# Shaping an antibody Fv against a Nocardia AraC-type domain

The surface this antibody covers is a patchwork of exposed strands, proline-bearing loops and the edge of a helix. It belongs to an AraC-type arabinose-binding/dimerisation domain-containing protein from Nocardia. All structures and binding effects here are model predictions, and experiments might show otherwise.

Target sequence: MTSEPDGLILPDRPTPGTNRTHVSLPAGTPVSYDPAAWDRTLVMVQQGILRLTCKSGREADFGAGTIIHLSGLPLAHIGAAGHDPVILLLLSPRPI

Starting design: VH: DVQLQESGPGLVKPSQSLSLTCTVTGYSTPPLIYWNWIRQFPGNKLEWMGYIERNGSTYYNPSLKSRISITRDTSKNQFFLQLNSVTTEDTATYYCAITYNGQSYWGQGTLVTVSA VL: DIVLTQSPTIMSVSPGEKVTLTCSASSSVSTYVLYWYQQKPGSSPKVWIYSTSDLASGVPARFSGSGSGTSYSLTISSMEAEDAASYFCLQDLYIPYTFGGGTKLELK

Structure prediction before any mutation:
């Protein structure tokens, strides 16, 4: 691999040609992973701790400022770690 | 544009179940979308009841405990509300709504009266 | 449950006057997921402002939003007849998601 994909440094403000939205995920019960929901979507953890649960049962936690693509991962669930919700900033291409 | 329409009985007797259908027409659904039920009581107070997400997972207002069920029929672009063991306090205008990316699309609302 | 309090329930304002509507939360909520909805009689609510200060598509520039923590406001710089409606704040950070009780804005 001559270069790794350079992760987008997630901007603090909208990039032209993209949709930007905030989504909260509640504490407690995680949301089932739907790959289609995350297709072509860059995720930044805006506040709180994002917990990804793999189909294997392994968990990984990601704090505020983390930038990640959720598309194509072997996930079972996505949720908030602990007792507080997590807020995600989602960036996706604008529809044509 | 996406359009939503609620349908179902406008009058329900106490202790029975309230069942409503939301029919979605217009454009195809986006990948990141939540199908909500919201109700508005006499006096204009709004209550979020719950939503169902694309893969069928549901989230409910705890005030409705185990009385509420939200389901989808993806083949017909419909989603459904069932509220069991209703009382006169469940009298409200019921809205279905889809939320995504700073936009919300609401049905026109349907009044459901719970009365003996 | 987070209680969002909007007072007064009814506000009458003359054309051209500045309007400030307030939304007070019982505990801290997030600016990122604090919304304002507009509802006219006979119609369903429509998102008007999202993320505290971002105007929804088609909302006139005379509207603005601000706030943080437990205190949020919607401002109309100059009241127009079409702005007469009920306005509701919403938080969707903590389940249950909750709306304020609303303020009915009337034109004098």

HC and LC mark the binder's heavy and light chains, each numbered sequentially, and residues without a prefix belong to the target. Each round is built on and compared with the working design, the best one so far.

## Round 1

What do HC Y34->K, HC E53->Y and HC G102->N do to the starting design? The variant is expected to be a much stronger binder, and it becomes the working design.

In CDR-H2, HC Y53 rests on V31 as the glutamate did, and an aromatic ring plausibly suits that nonpolar side chain better than a charge. HC K34 only grazes the target, and HC N102 makes no lasting contact. Nearby in CDR-H3, however, HC Y100 gains packing on T21, and HC N101 settles against H22 and hydrogen-bonds to its backbone. HC R54 stops packing on D34. The benefit may be partly indirect, and no single swap can claim it.

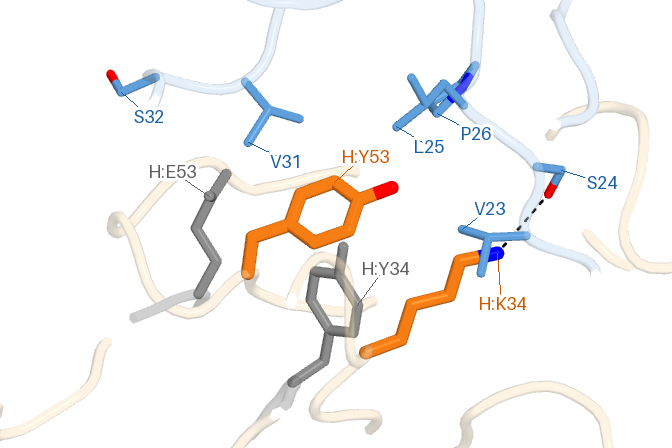
HC E53->Y and HC Y34->K beside V23, S24, L25, P26, V31 and S32, with old side chains gray, new ones orange and target residues blue. These views use one predicted model apiece and draw its polar contacts as dashes; a bond that most other predictions lack is treated as absent in the text.

## Round 2

How does the design respond to HC N55->D, LC S30->G and LC D92->Y? It is predicted to bind far more weakly, so the working design stands.

Beforehand, HC N55 lies against S32, LC S30 in CDR-L1 hydrogen-bonds to Q47, and LC D92 in CDR-L3 hydrogen-bonds to S24. The variant cannot be placed reliably, so its contacts are unknown. Glycine removes a hydroxyl, tyrosine adds bulk and aspartate brings negative charge near the loop carrying D34. Any of these could be responsible.

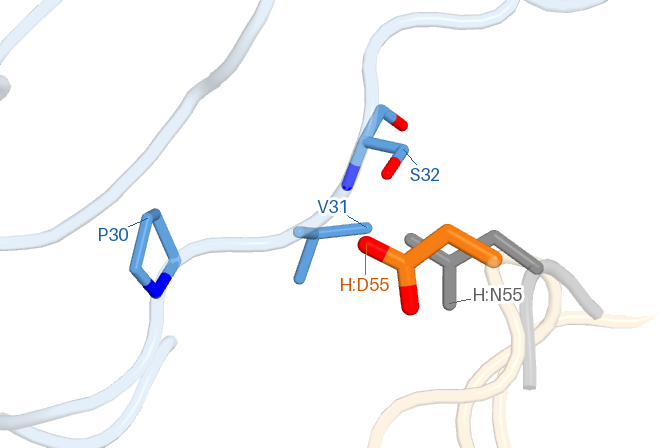
HC N55->D near P30, V31 and S32, with the variant laid onto the earlier design's pose.

## Round 3

What follows from LC L93->I and LC Y97->W, both in CDR-L3? The result is a much poorer predicted binder and is set aside.

LC I93 covers P85 and I87 just as leucine did, while LC W97 loses the tyrosine's faint contact with S24 and P26. Their neighbors also change: LC D92 gives up a hydrogen bond to S24, and LC I95 leaves P26. A branch near the backbone or a larger ring may be enough to disturb this loop.

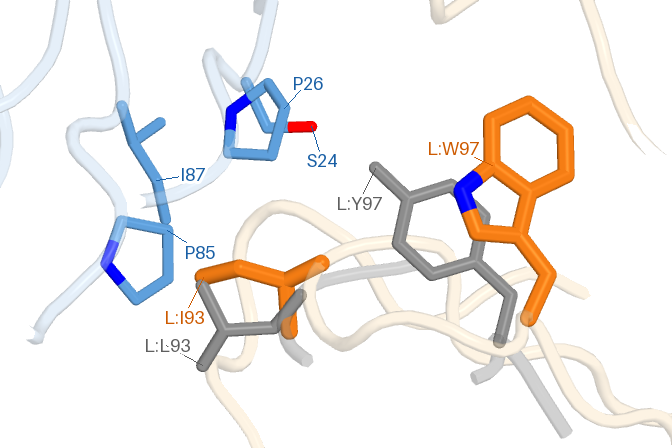
LC L93->I and LC Y97->W with S24, P26, P85 and I87.

## Round 4

Where do HC S57->M, HC Y59->K and LC S51->R take the design? It is far inferior by the score, and the swaps are dropped.

HC M57 reaches T29 and P30, where serine only brushed V31, and LC R51 in CDR-L2 now leans on H22. HC K59 stays on P26 but lacks the tyrosine's hydrogen bond to the T29 backbone. LC D92 also loses a bond to S24. The added packing apparently fails to compensate.

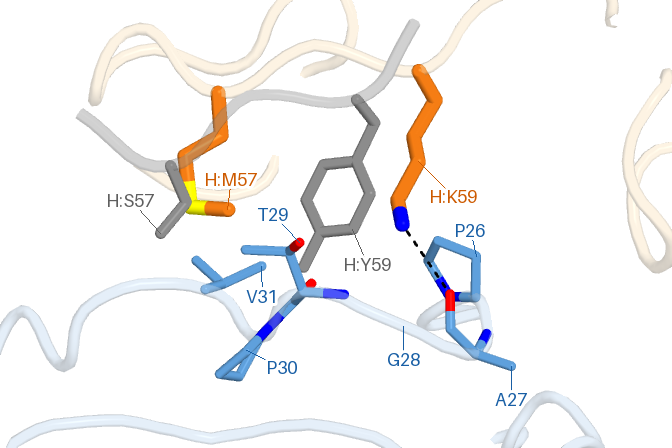
HC Y59->K and HC S57->M along the target stretch P26 to V31.

## Round 5

What is the effect of HC P31->V, HC R54->L and LC Y97->T? This variant is expected to be a weaker binder and is not kept.

In CDR-H1, HC P31 sits against helix residues A37 and W38, whereas valine holds only A37. Proline's ring may both fit the tryptophan and steady the loop. HC L54 and LC T97 lose light contacts with D34 and with S24 and P26, respectively. Hydrogen bonds from HC N101 to H22 and from LC D92 to S24 also disappear.

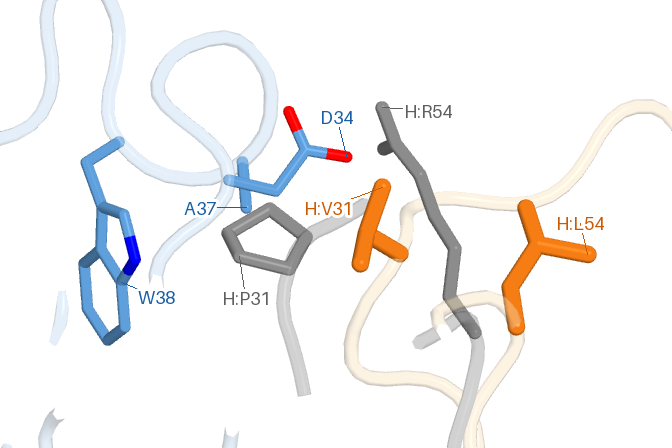
HC P31->V and HC R54->L with D34, A37 and W38.

## Round 6

How do HC R54->K, LC Y32->F and LC I95->V compare with the working design? Predicted binding is about the same, and the working design stays.

HC K54 keeps a positive charge in light contact with D34, and LC V95 still meets P26. LC F32 retains the packing on H22, Q46 and I87 but cannot hydrogen-bond to Q46. This suggests that the tyrosine's hydroxyl is dispensable.

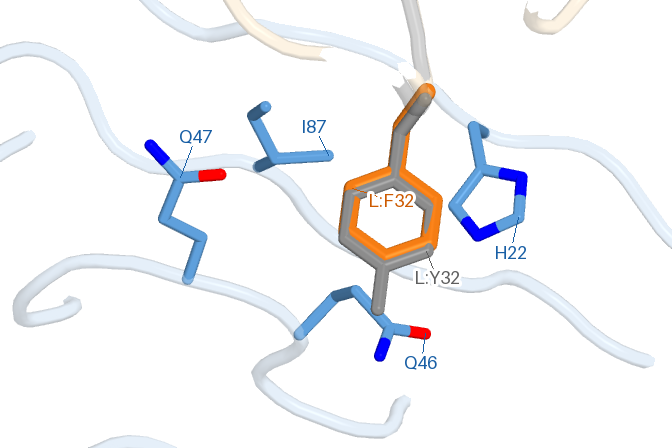
LC Y32->F among H22, Q46, Q47 and I87.

## Round 7

What happens with HC S57->Y, LC Y32->S and LC Y94->A? The design is predicted to bind much more weakly, and none is carried forward.

LC S32 keeps contact with H22 and a hydrogen bond to Q46, but no longer packs on Q46 or I87. Taken with round 6, this points to the ring as the useful part. LC A94 is too short to keep hold of P85. HC Y57 spreads over T29 to S32, yet HC P31 leaves W38, HC L32 leaves L25, and HC N101 loses its bond to H22.

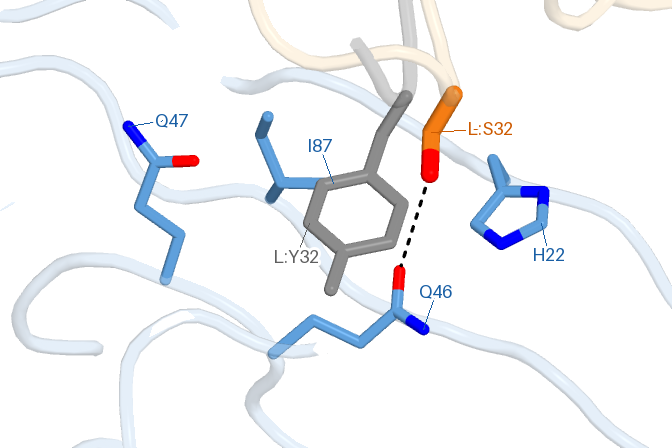
LC Y32->S with H22, Q46, Q47 and I87.

## Round 8

How does the combination of HC Y100->V, LC Y32->S and LC D92->Q fare? It is a far poorer predicted binder and is discarded.

The swaps remove one ring from T21 and V23 and another from H22, Q46 and I87, while altering the residue that bonds to S24. No dependable binding mode emerges. Shrinking both aromatic side chains along the same target strand is a plausible cause, though the glutamine may contribute.

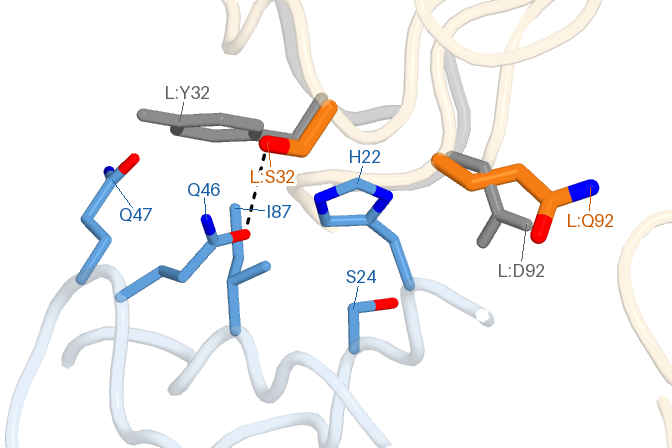
LC Y32->S and LC D92->Q with H22, S24, Q46, Q47 and I87.

## Round 9

What comes of HC Y59->P, HC N101->L and LC S51->W? The variant is greatly inferior by the score, leaving the working design in place.

Its placement is too uncertain to reveal contacts. Proline cannot reproduce the reach of HC Y59 to P26 and T29. Leucine lacks the polar side chain with which HC N101 meets T21 and H22, and tryptophan may crowd a spot where LC S51 only skims H22.

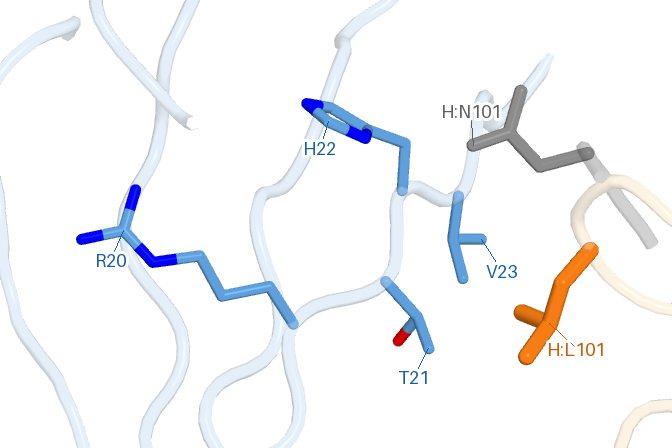
HC N101->L beside R20, T21, H22 and V23.

## Round 10

What do HC K34->D and HC Y59->L bring? The pair is expected to make a much weaker binder and is left behind.

Again the complex has no trustworthy arrangement. Aspartate reverses the charge of a CDR-H1 residue that grazes S24, and leucine has no hydroxyl to offer the T29 backbone. Each replacement of HC Y59 has accompanied a large predicted loss, which implicates the tyrosine without isolating it.

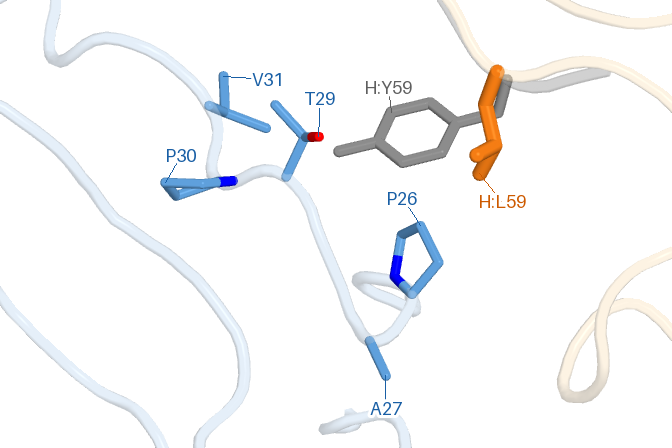
HC Y59->L near P26, A27, T29, P30 and V31, with the variant laid onto the earlier design's pose.

## Round 11

How does the design take HC T29->S and HC W35->F, both in CDR-H1? It is predicted to bind more tightly, and both swaps enter the working design.

Neither original residue touches the target steadily. Afterward, HC S29 just brushes R94 and HC F35 remains out of contact. The gains appear nearby: HC S28 hydrogen-bonds to the P95 backbone, and HC P30 packs on P95 and I96. The smaller side chains may let the loop settle against the target's C-terminal tail.

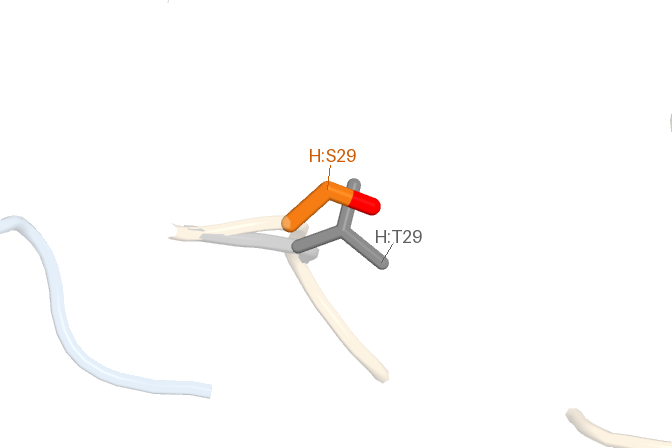
HC T29->S, with no target residue close enough to be drawn.

## Round 12

What results from HC Y51->L, LC D54->Y and LC L93->Y? This is a better predicted binder, and it takes over as the working design.

LC Y93 preserves leucine's packing on P85 and I87 and adds a hydrogen bond to Q47, matching a nonpolar patch with a polar rim. LC S30 and LC V33 gain contact with I87, and LC Y94 bonds to D84. HC L51 gives up a faint touch on P26, LC position 54 stays off the target, and some HC packing on P93, P95 and I96 is lost. LC Y93 is the likeliest contributor, although it is not tested alone.

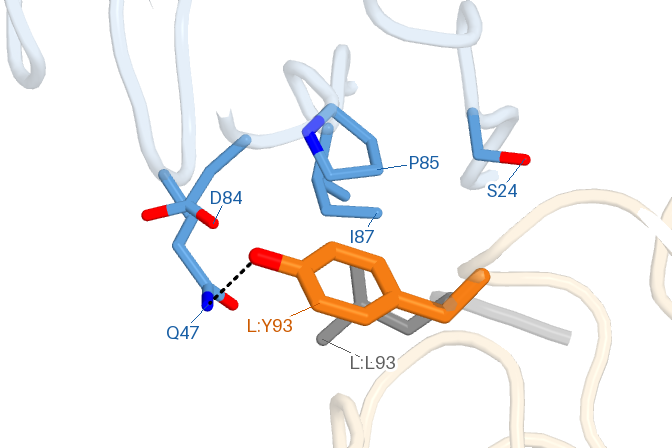
LC L93->Y with S24, Q47, D84, P85 and I87.

## Round 13

What changes with HC K34->I and HC S57->M? The design is inferior by the score, so neither swap is adopted.

HC S57 by now packs on V31 and hydrogen-bonds to the S32 backbone, and methionine keeps only the packing. HC I34 grazes V23 instead of S24. The binder also shifts: HC P31 leaves W38 and L90, HC L32 trades L25 for L90 and a backbone bond with A37, and HC S28 packs on P95. The lost polar contact and the repositioning may both be costly.

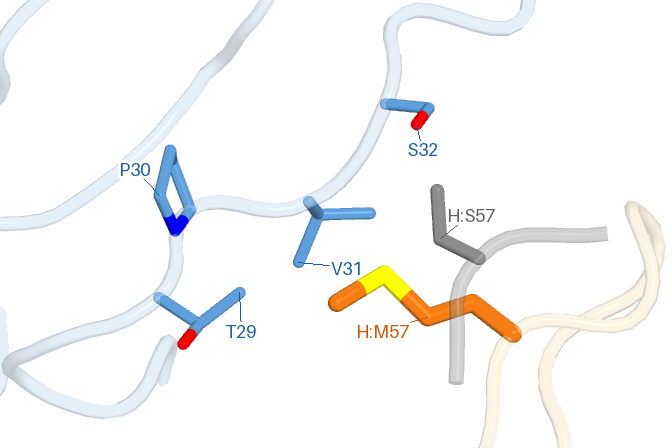
HC S57->M beside T29, P30, V31 and S32.

## Round 14

Where do HC P30->I, HC Y100->I and LC Y93->L leave the design? It is predicted to bind more weakly, and the working design holds.

HC I30 loses I96, HC I100 loses T21 and V23, and LC L93 keeps its packing but not the bond to Q47. CDR-H2 also loosens, giving up the HC R54 salt bridge and HC N55 packing at D34, along with the HC S57 bond to S32. New hydrogen bonds from HC K34 to S24 and contact between HC N101 and N19 seem insufficient to offset this.

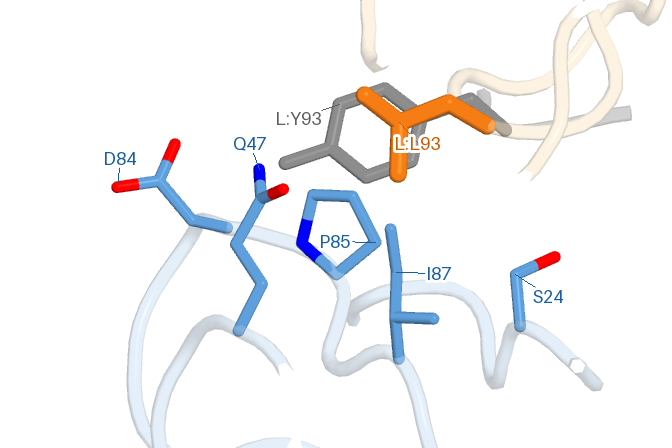
LC Y93->L with S24, Q47, D84, P85 and I87.

## Round 15

How do HC S57->N and HC N101->E perform? The variant is level by the score, and the working design is unchanged.

HC N57 reproduces serine's contacts with V31 and the S32 backbone. HC E101 keeps those with T21 and H22 and adds a hydrogen bond to the histidine side chain. Meanwhile HC N55 stops packing on D34, and LC S30 on I87. Both swapped positions appear to accept another polar residue.

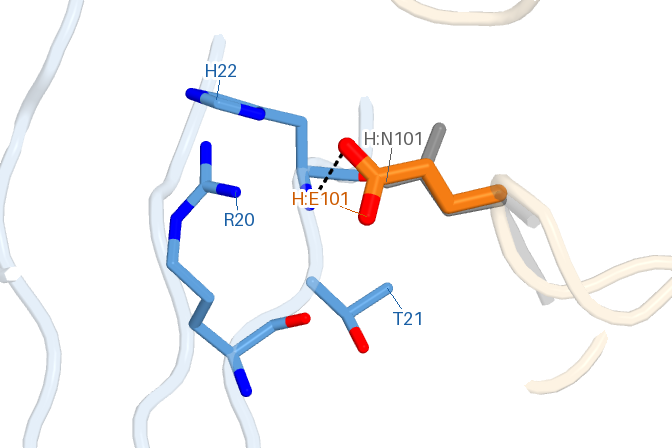
HC N101->E beside R20, T21 and H22.

## What this target wants from a binder

The best design comes from round 12 and is expected to be a much stronger binder than the start, with a confidently modelled interface. It carries HC T29->S, HC Y34->K, HC W35->F, HC Y51->L, HC E53->Y, HC G102->N, LC D54->Y and LC L93->Y.

Final design: VH: DVQLQESGPGLVKPSQSLSLTCTVTGYSSPPLIKFNWIRQFPGNKLEWMGLIYRNGSTYYNPSLKSRISITRDTSKNQFFLQLNSVTTEDTATYYCAITYNNQSYWGQGTLVTVSA VL: DIVLTQSPTIMSVSPGEKVTLTCSASSSVSTYVLYWYQQKPGSSPKVWIYSTSYLASGVPARFSGSGSGTSYSLTISSMEAEDAASYFCLQDYYIPYTFGGGTKLELK

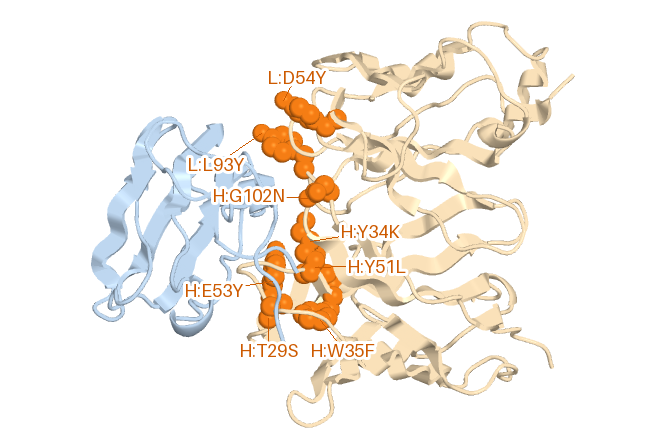
The whole final complex, with the target pale blue, the binder pale orange and side chains that differ from the start as orange spheres.

Because swaps always come in groups, preferences at single positions are inferences. The predictions favor aromatic rings at LC 32 against H22, Q46 and I87, and at HC 100 against T21 and V23. They favor tyrosine where a ring can both pack and hydrogen-bond: HC 59 at P26 and T29, LC 93 at P85, I87 and Q47, and LC 94 at P85 and D84. HC Y53 covers V31.

Polar residues suit the target's exposed backbone, with serine or asparagine at HC 57 for S32 and asparagine or glutamate at HC 101 for H22. The favored designs also keep a positive charge at HC 54 near D34, along with HC K34, HC N55, LC S30 and LC D92. Prolines at HC 30 and HC 31 meet I96 and the A37–W38 helix, while a small aliphatic residue at LC 95 serves P26.

The predictions argue against trimming away the contacting rings, putting large side chains at HC 57 or LC 51, and replacing LC Y97 despite its slight contact. They favor added packing that leaves the surrounding loops and their hydrogen bonds in place.